# Editing a nanobody against a LysR family transcriptional regulator

The target was a LysR family transcriptional regulator.

Target sequence: MKYKIKSRIWIEADDNVLLGEGRVALLKAIEETGSLSKAAKSLKMSYKKAWSLIDALNSRAQKQVVITSIGGKGGGGAKLTPYGKNLIDAFDTINQNCWAFLDKEMKKQLYHDF

Starting nanobody, numbered sequentially rather than by an antibody scheme: QVQLQESGGGLVQPGGSLRLSCAASGFKIFLYPMYWVRQAPEKGLEWVSTIYGFNGGTYYKDSVKGRFTVSRDNAKNTLYLQMNSLKPEDAAQYYCAKRGPYRLGSVDDFASRGQGTQVTVSS

A model of the two together, with the target as the first chain:
């Protein structure tokens, strides 16, 4: 029998979700496409939900994470700020360190005879 | 579709150097943590190095620190591993990889990897 360990982390600011894997995926899609509408579509997410997540994120973070520009109908362009990029890198780093720790502990605690 | 192709392996003497390349398509490497992993005969998959997203932070297994350097060219969408001062224990099949959002606890934990490139170190 081979054991697997899974984890999912998120970061809260003042007891509200700030950042998790879903929001990081949206931010990466925004950087890749330059458009909130296209980013939402690529994730099979409604535009209204994507806008709501970005608005919540910008209000809860210490600085703006996403800058939107005024366009025509459909919400215009969007891009990450330097602060937003740093948040993503911090989250990815924490997540990898968490996985490395969990792998080590699983081997130590579970892969021996009881 | 996501594809990764490793190249640059070969036979070197102890103390020699090799530069591995990993050409990626179907996604932008600068958006994701990218990994070098290796597998020696009859051994499991071993993590070697990571390069992260936007700031390009790098991390290494202790036994390769100071000898190996991970880097990338975002315009070419290509990941590199410069391996210096190679030792016999570095001989392995080397893969580049992109992990998915969750761990699965097997060699298939990586969402995508290439076919690998062989590094052989012998005198």
């Amino acid at each position: 029998m081979k054991y697997k360990i899974k984890s999912r982390i998120w970061i809260e600011a003042d007891d509200n979700v700030l950042l998790g894997e879903g929001r990081v995926a949206l931010l990466k899609a925004i950087e890749e496409t330059g458009s909130l509408s296209k980013a939402a579509k690529s994730l099979k997410m409604s535009y209204k939900k994507a806008w709501s997540l970005i608005d919540a994120l910008n209000s809860r973070a210490q600085k703006q994470v996403v800058i939107t520009s005024i366009g025509g109908k459909g919400g215009g362009g969007a891009k990450l700020t330097p602060y937003g990029k740093n948040l993503i890198d911090a989250f990815d780093t924490i997540n990898q360190n968490c996985w490395a720790f969990l792998d080590k502990e699983m081997k130590k605690q579970l892969y021996h005879d009881f | 579709q996501v594809q990764l192709q490793e190249s640059g392996g070969g036979l070197v003497q102890p103390g020699g150097s090799l530069r591995l390349s990993c050409a990626a398509s179907g996604f932008k490497i600068f958006l994701y943590p990218m990994y070098w992993v290796r597998q020696a005969p009859e051994k499991g998959l071993e993590w070697v190095s990571t390069i992260y997203g936007f700031n390009g932070g790098t991390y290494y297994k202790d036994s390769v620190k100071g000898r190996f350097t991970v880097s990338r060219d975002n315009a070419k969408n290509t990941l590199y591993l410069q391996m210096n001062s190679l030792k016999p224990e570095d001989a392995a099949q080397y893969y580049c990889a992109k992990r998915g959002p969750y761990r699965l606890g097997s060699v298939d934990d990586f969402a995508s990897r290439g076919q690998g490139t062989q590094v052989t170190v012998s005198s």

The structures and binding outcomes here are all predictions, with no experimental measurements behind them.

## Trial 1: Y35F and L104S

Together, Y35F and L104S were predicted to strengthen binding, and the pair became the baseline. In CDR1, F35 settled against target Q96, which the tyrosine had only grazed. In CDR3, S104 gave up the leucine's backbone hydrogen bond to target K4 and made only faint contacts. Either edit could have supplied the gain.

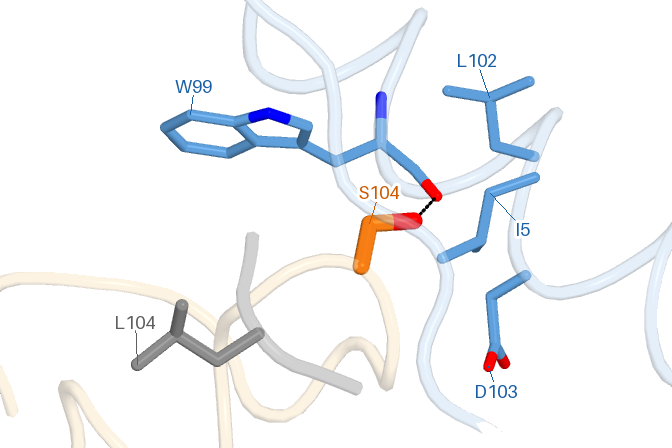
L104S near target I5, W99, L102 and D103, with the old side chain overlaid in gray, the new one in orange and target residues in blue. Here and below, any dashes link polar atoms that lie close in one sampled model; only those that persist from model to model count as bonds in the text.

## Trial 2: P33N

With P33N in CDR1, predicted binding was weaker. The proline had rested against target D92, whereas the asparagine hardly reached D92 or Q96. The compact ring probably fitted better, and may also have steadied the loop.

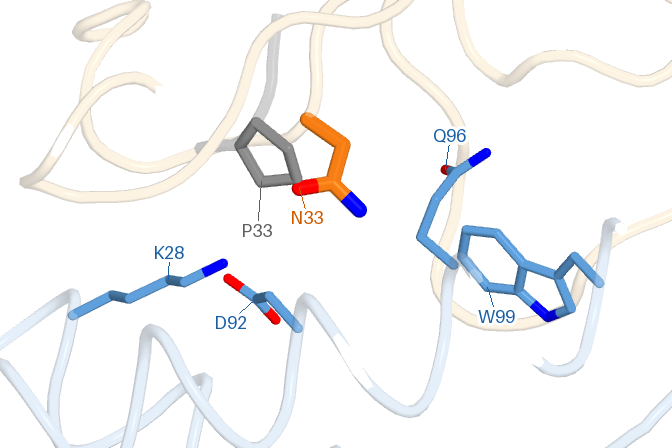
P33N beside target K28, D92, Q96 and W99.

## Trial 3: Y52T, G53E and F54H

The CDR2 edits Y52T, G53E and F54H were predicted to weaken binding greatly. In the baseline, Y52 lay against target T93 and Q96, while F54 nestled among target E31, L80, K85, I88 and D89. The variant could not be placed reliably, so its contacts were unknown. A more polar ring at 54 and a new negative charge near target D89 were both plausible liabilities.

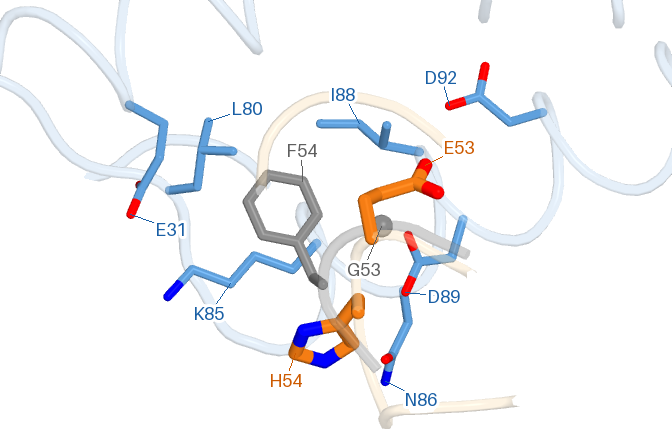
F54H and G53E laid onto the baseline pose, near target E31, L80, K85, I88 and D89.

## Trial 4: N55G, R103G and D109R

The variant carrying N55G, R103G and D109R was predicted to bind worse. Glycine at 55 removed side-chain hydrogen bonds to target N86 and D89, and glycine at 103 removed a salt bridge to target D103. Binder R109 formed its own bridge to that aspartate and binder Y102 gained contacts, but these apparently fell short of compensating.

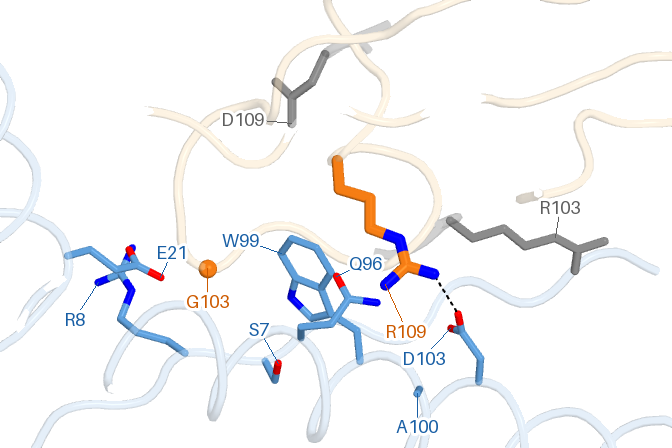
R103G and D109R, with target residues including S7, E21, W99 and D103.

## Trial 5: F27E

F27E was disfavored by the calculation. Both side chains at this CDR1 position merely brushed target E32, and binder Y102 gained a contact with target E21. The contacts did not explain the result, though the phenylalanine may have supported the loop's own fold.

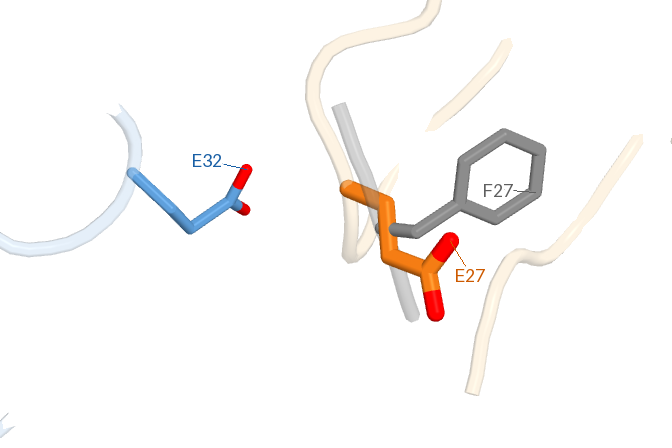
F27E next to target E32.

## Trial 6: Y32N, F35R and R99Y

Combining Y32N, F35R and R99Y gave weaker predicted binding. The nanobody shifted, and each edited position lost a partner: 32 left target K28, 35 left target Q96, and 99 left target W99. Binder D109 picked up target K4. The cost could not be assigned to any one edit.

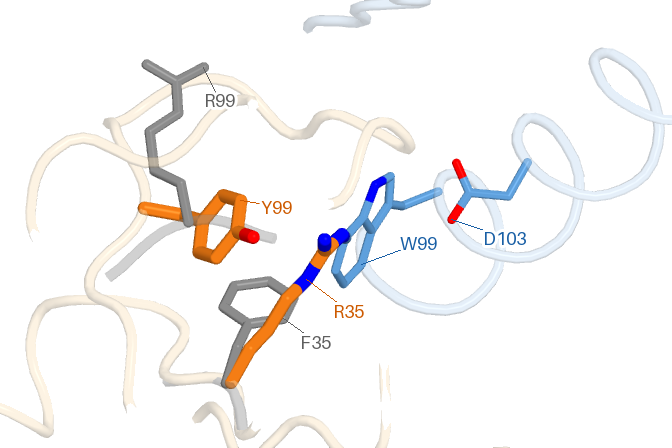
R99Y and F35R near target W99 and D103.

## Trial 7: F35E

The F35E variant was predicted to bind more weakly. Where the phenylalanine had packed against target Q96, the glutamate made only glancing contact. An uncharged ring seemed to suit this spot better than a carboxylate, which is costly to shield from water.

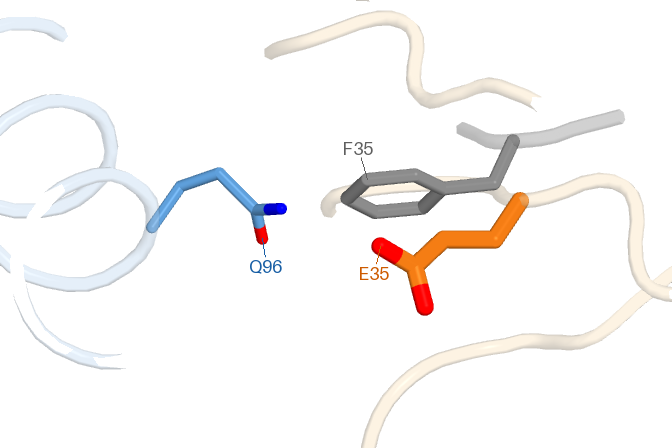
F35E beside target Q96.

## Trial 8: Y32E

Y32E was predicted to weaken binding. A glutamate might look like a natural partner for target K28, but it formed no lasting contact, and the tyrosine's packing against that lysine was gone. The pose also shifted, separating binder F35 from target Q96. The ring's broad surface probably mattered more than an opposite charge.

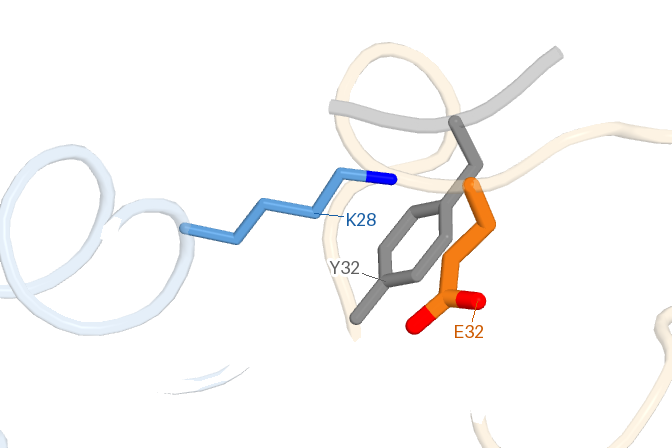
Y32E beside target K28.

## Trial 9: K28H, Y52L and V107G

With K28H, Y52L and V107G, the nanobody was predicted to bind much more tightly, and all three entered the baseline. Binder H28 kept the lysine's packing against target E32 and added backbone and side-chain hydrogen bonds to it. L52 lay against target D92 and T93, where the tyrosine had covered T93 and Q96. Position 107 had no stable contact before or after.

As the pose shifted, binder T50 and Y59 engaged target Q96, while binder L31, F35 and R99 lost contacts. The smaller leucine may have made room for this arrangement, but no edit was tested alone.

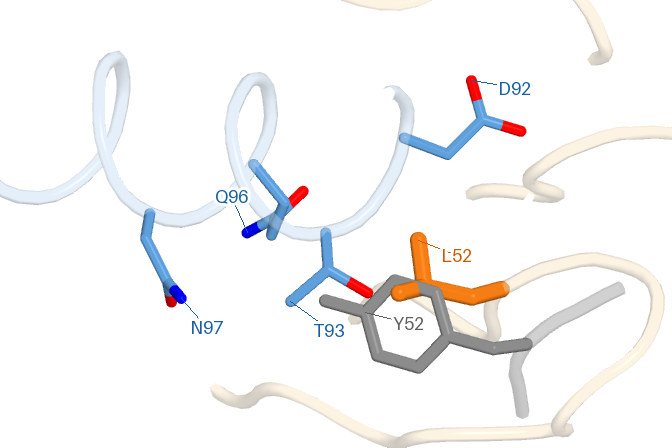
Y52L among target D92, T93, Q96 and N97.

## Trial 10: H28M

Predicted binding weakened with H28M. The histidine's hydrogen bonds and packing with target E32 disappeared, and the nanobody took a different pose, with M28 at target Q96 and W99. Such a rearrangement made it hard to trace the loss to one contact.

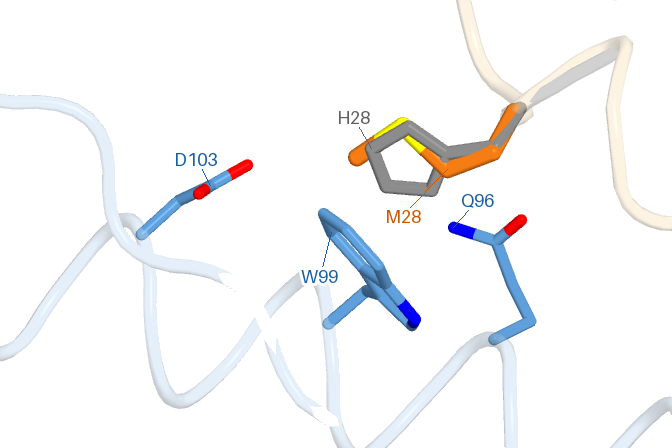
H28M in the variant's pose, near target Q96, W99 and D103.

## Trial 11: P33Q

P33Q was strongly disfavored by the calculation. The glutamine still packed against target D92 and even hydrogen-bonded to its backbone. However, the pose moved and CDR3 changed partners, with binder R99 replacing R103 in a salt bridge to target E21. Taken with P33N, this suggested that proline's shape was worth more than an added polar group.

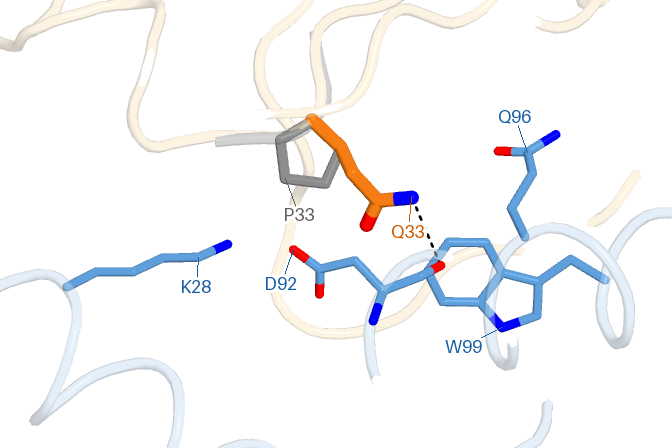
P33Q with target K28, D92, Q96 and W99.

## Trial 12: P101Y

The CDR3 edit P101Y was predicted to strengthen binding and joined the baseline. The proline had leaned on target W99. In a shifted pose, the tyrosine reached target E21, V24, F91, D92 and N95, and hydrogen-bonded to target K28 and D92. This patch mixes hydrophobic and charged groups, which likely suited an aromatic ring with a polar tip. Binder R99 also returned to target W99.

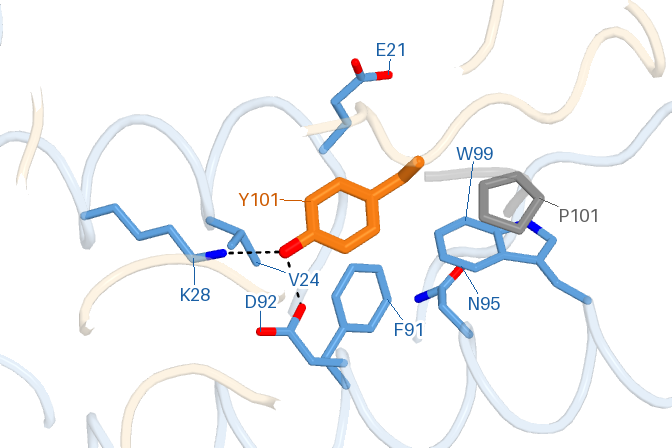
P101Y among target E21, V24, K28, F91, D92, N95 and W99.

## Trial 13: R103G

On its own, R103G made predicted binding far weaker. The arginine had formed a salt bridge with target D103, packed against target S7, W99 and L102, and hydrogen-bonded to the target backbone at I5 and S7. Glycine only skimmed target S7 and E21. Both the reach and the charge of arginine appeared useful here.

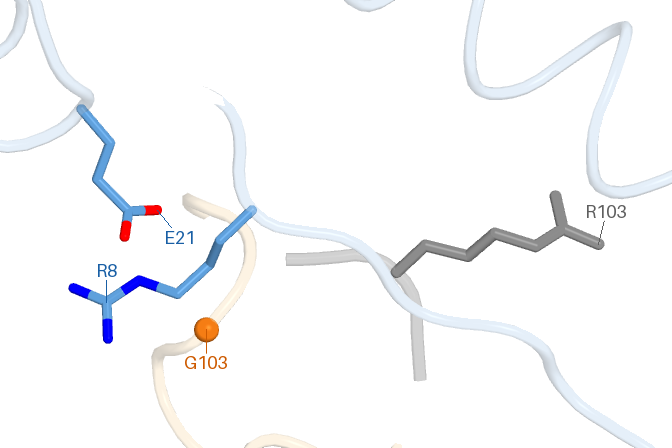
R103G near target R8 and E21.

## Trial 14: H28N, R99M and G105W

The combination of H28N, R99M and G105W was predicted to bind far worse. N28 kept the backbone hydrogen bond to target E32 but lost the packing, while M99 stayed on target W99. W105 added contacts with target Q96, W99 and D103, yet binder F35, Y102 and R103 each lost an interaction. The bulky tryptophan may have displaced its neighbors, although the other edits could also have contributed.

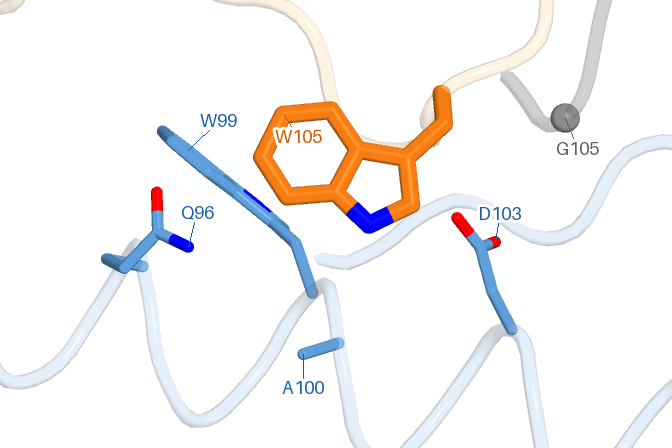
G105W beside target Q96, W99, A100 and D103.

## Trial 15: G26N, T50L and Y101F

G26N, T50L and Y101F together were predicted to weaken binding sharply. Position 26 had little contact to lose. L50 still touched target Q96 but lacked the threonine's hydrogen bond. F101 lost the bonds to target K28 and D92, though it gained a backbone bond to target N95. The missing hydroxyl groups were a likely cause, but their effects could not be separated.

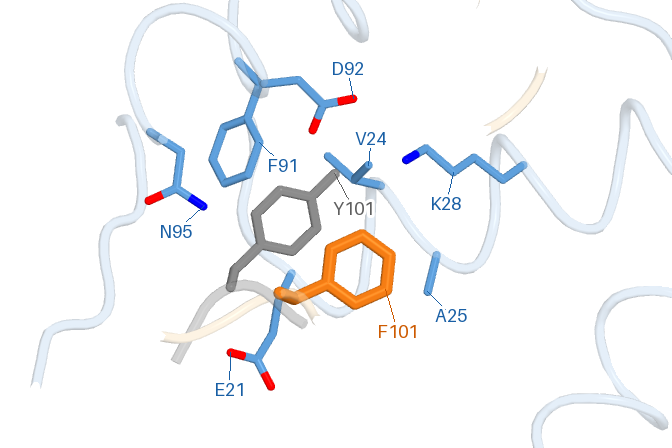
Y101F among target E21, V24, A25, K28, F91, D92 and N95.

## Trial 16: R99G, Y101L and R103G

Predicted binding was much weaker with R99G, Y101L and R103G. The pose shifted, G99 lost target W99, and L101 traded the tyrosine's network for packing against target A25. G103 retained none of the arginine's interactions. Since R103G alone had been very costly, this trial said little about the other two edits.

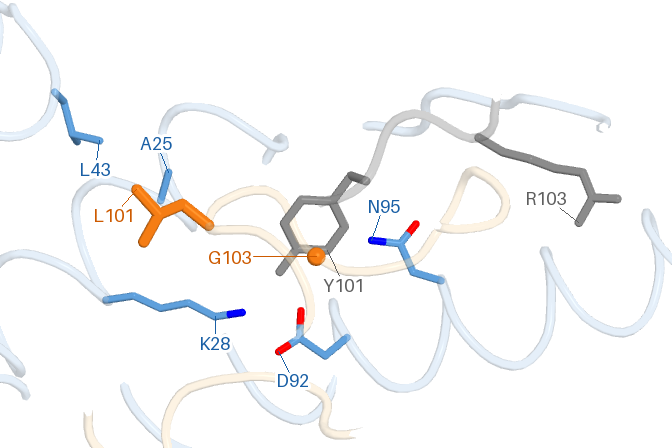
Y101L and R103G, with target A25, K28, L43, D92 and N95.

## Trial 17: H28I

The calculation disfavored H28I. Isoleucine preserved both the backbone hydrogen bond and the packing with target E32, so the local contacts offered no explanation. Farther away, binder framework residue D62 lost its salt bridge to target K104, which may have contributed.

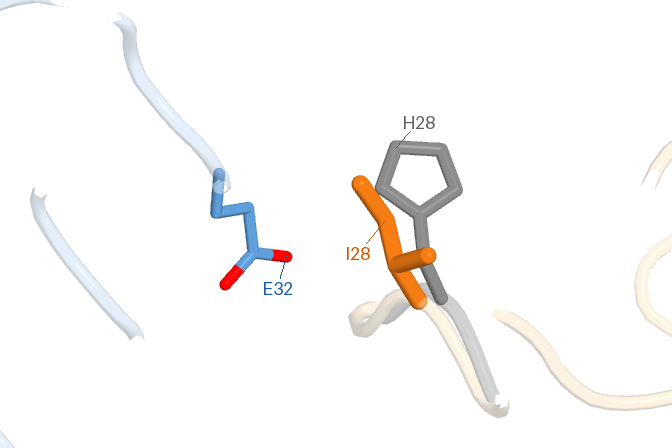
H28I next to target E32.

## The best design

The best design came from trial 12 and carried K28H, Y35F, Y52L, P101Y, L104S and V107G. It was predicted to bind far better than the starting nanobody, and its interface was modelled with confidence.

Final sequence: QVQLQESGGGLVQPGGSLRLSCAASGFHIFLYPMFWVRQAPEKGLEWVSTILGFNGGTYYKDSVKGRFTVSRDNAKNTLYLQMNSLKPEDAAQYYCAKRGYYRSGSGDDFASRGQGTQVTVSS

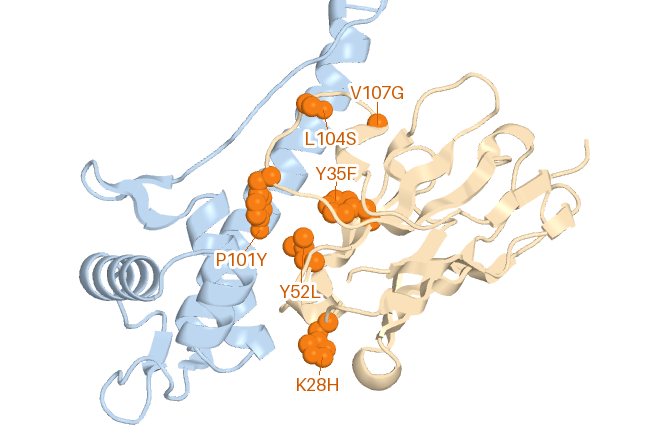
The final complex, with the target in pale blue, the binder in pale orange and the side chains that differ from the start as orange spheres.

## What this target wants from a binder

In CDR3, the predictions favor tyrosine at 101, packing against target V24 and F91 while hydrogen-bonding to target K28 and D92. They also favor arginine at 103, lying along target W99 and pairing with target D103. Single edits support both choices.

In CDR1, they favor histidine at 28 against target E32, an aromatic ring at 32 against target K28, proline at 33 against target D92, and an uncharged ring at 35 near target W99.

The CDR2 evidence is less direct because its edits came in groups. The favored arrangement has a small hydrogen-bonding residue at 50 for target Q96, leucine at 52 on target D92 and T93, phenylalanine at 54 beside target L80 and I88, and asparagine at 55 on target D89.

The predictions argue against glutamate at binder positions 27, 32 or 35, amide side chains at 33, methionine or isoleucine at 28, and glycine at 103. They also caution against judging an edit by its new contacts alone, since several variants gained interactions while losing others and were predicted to bind worse.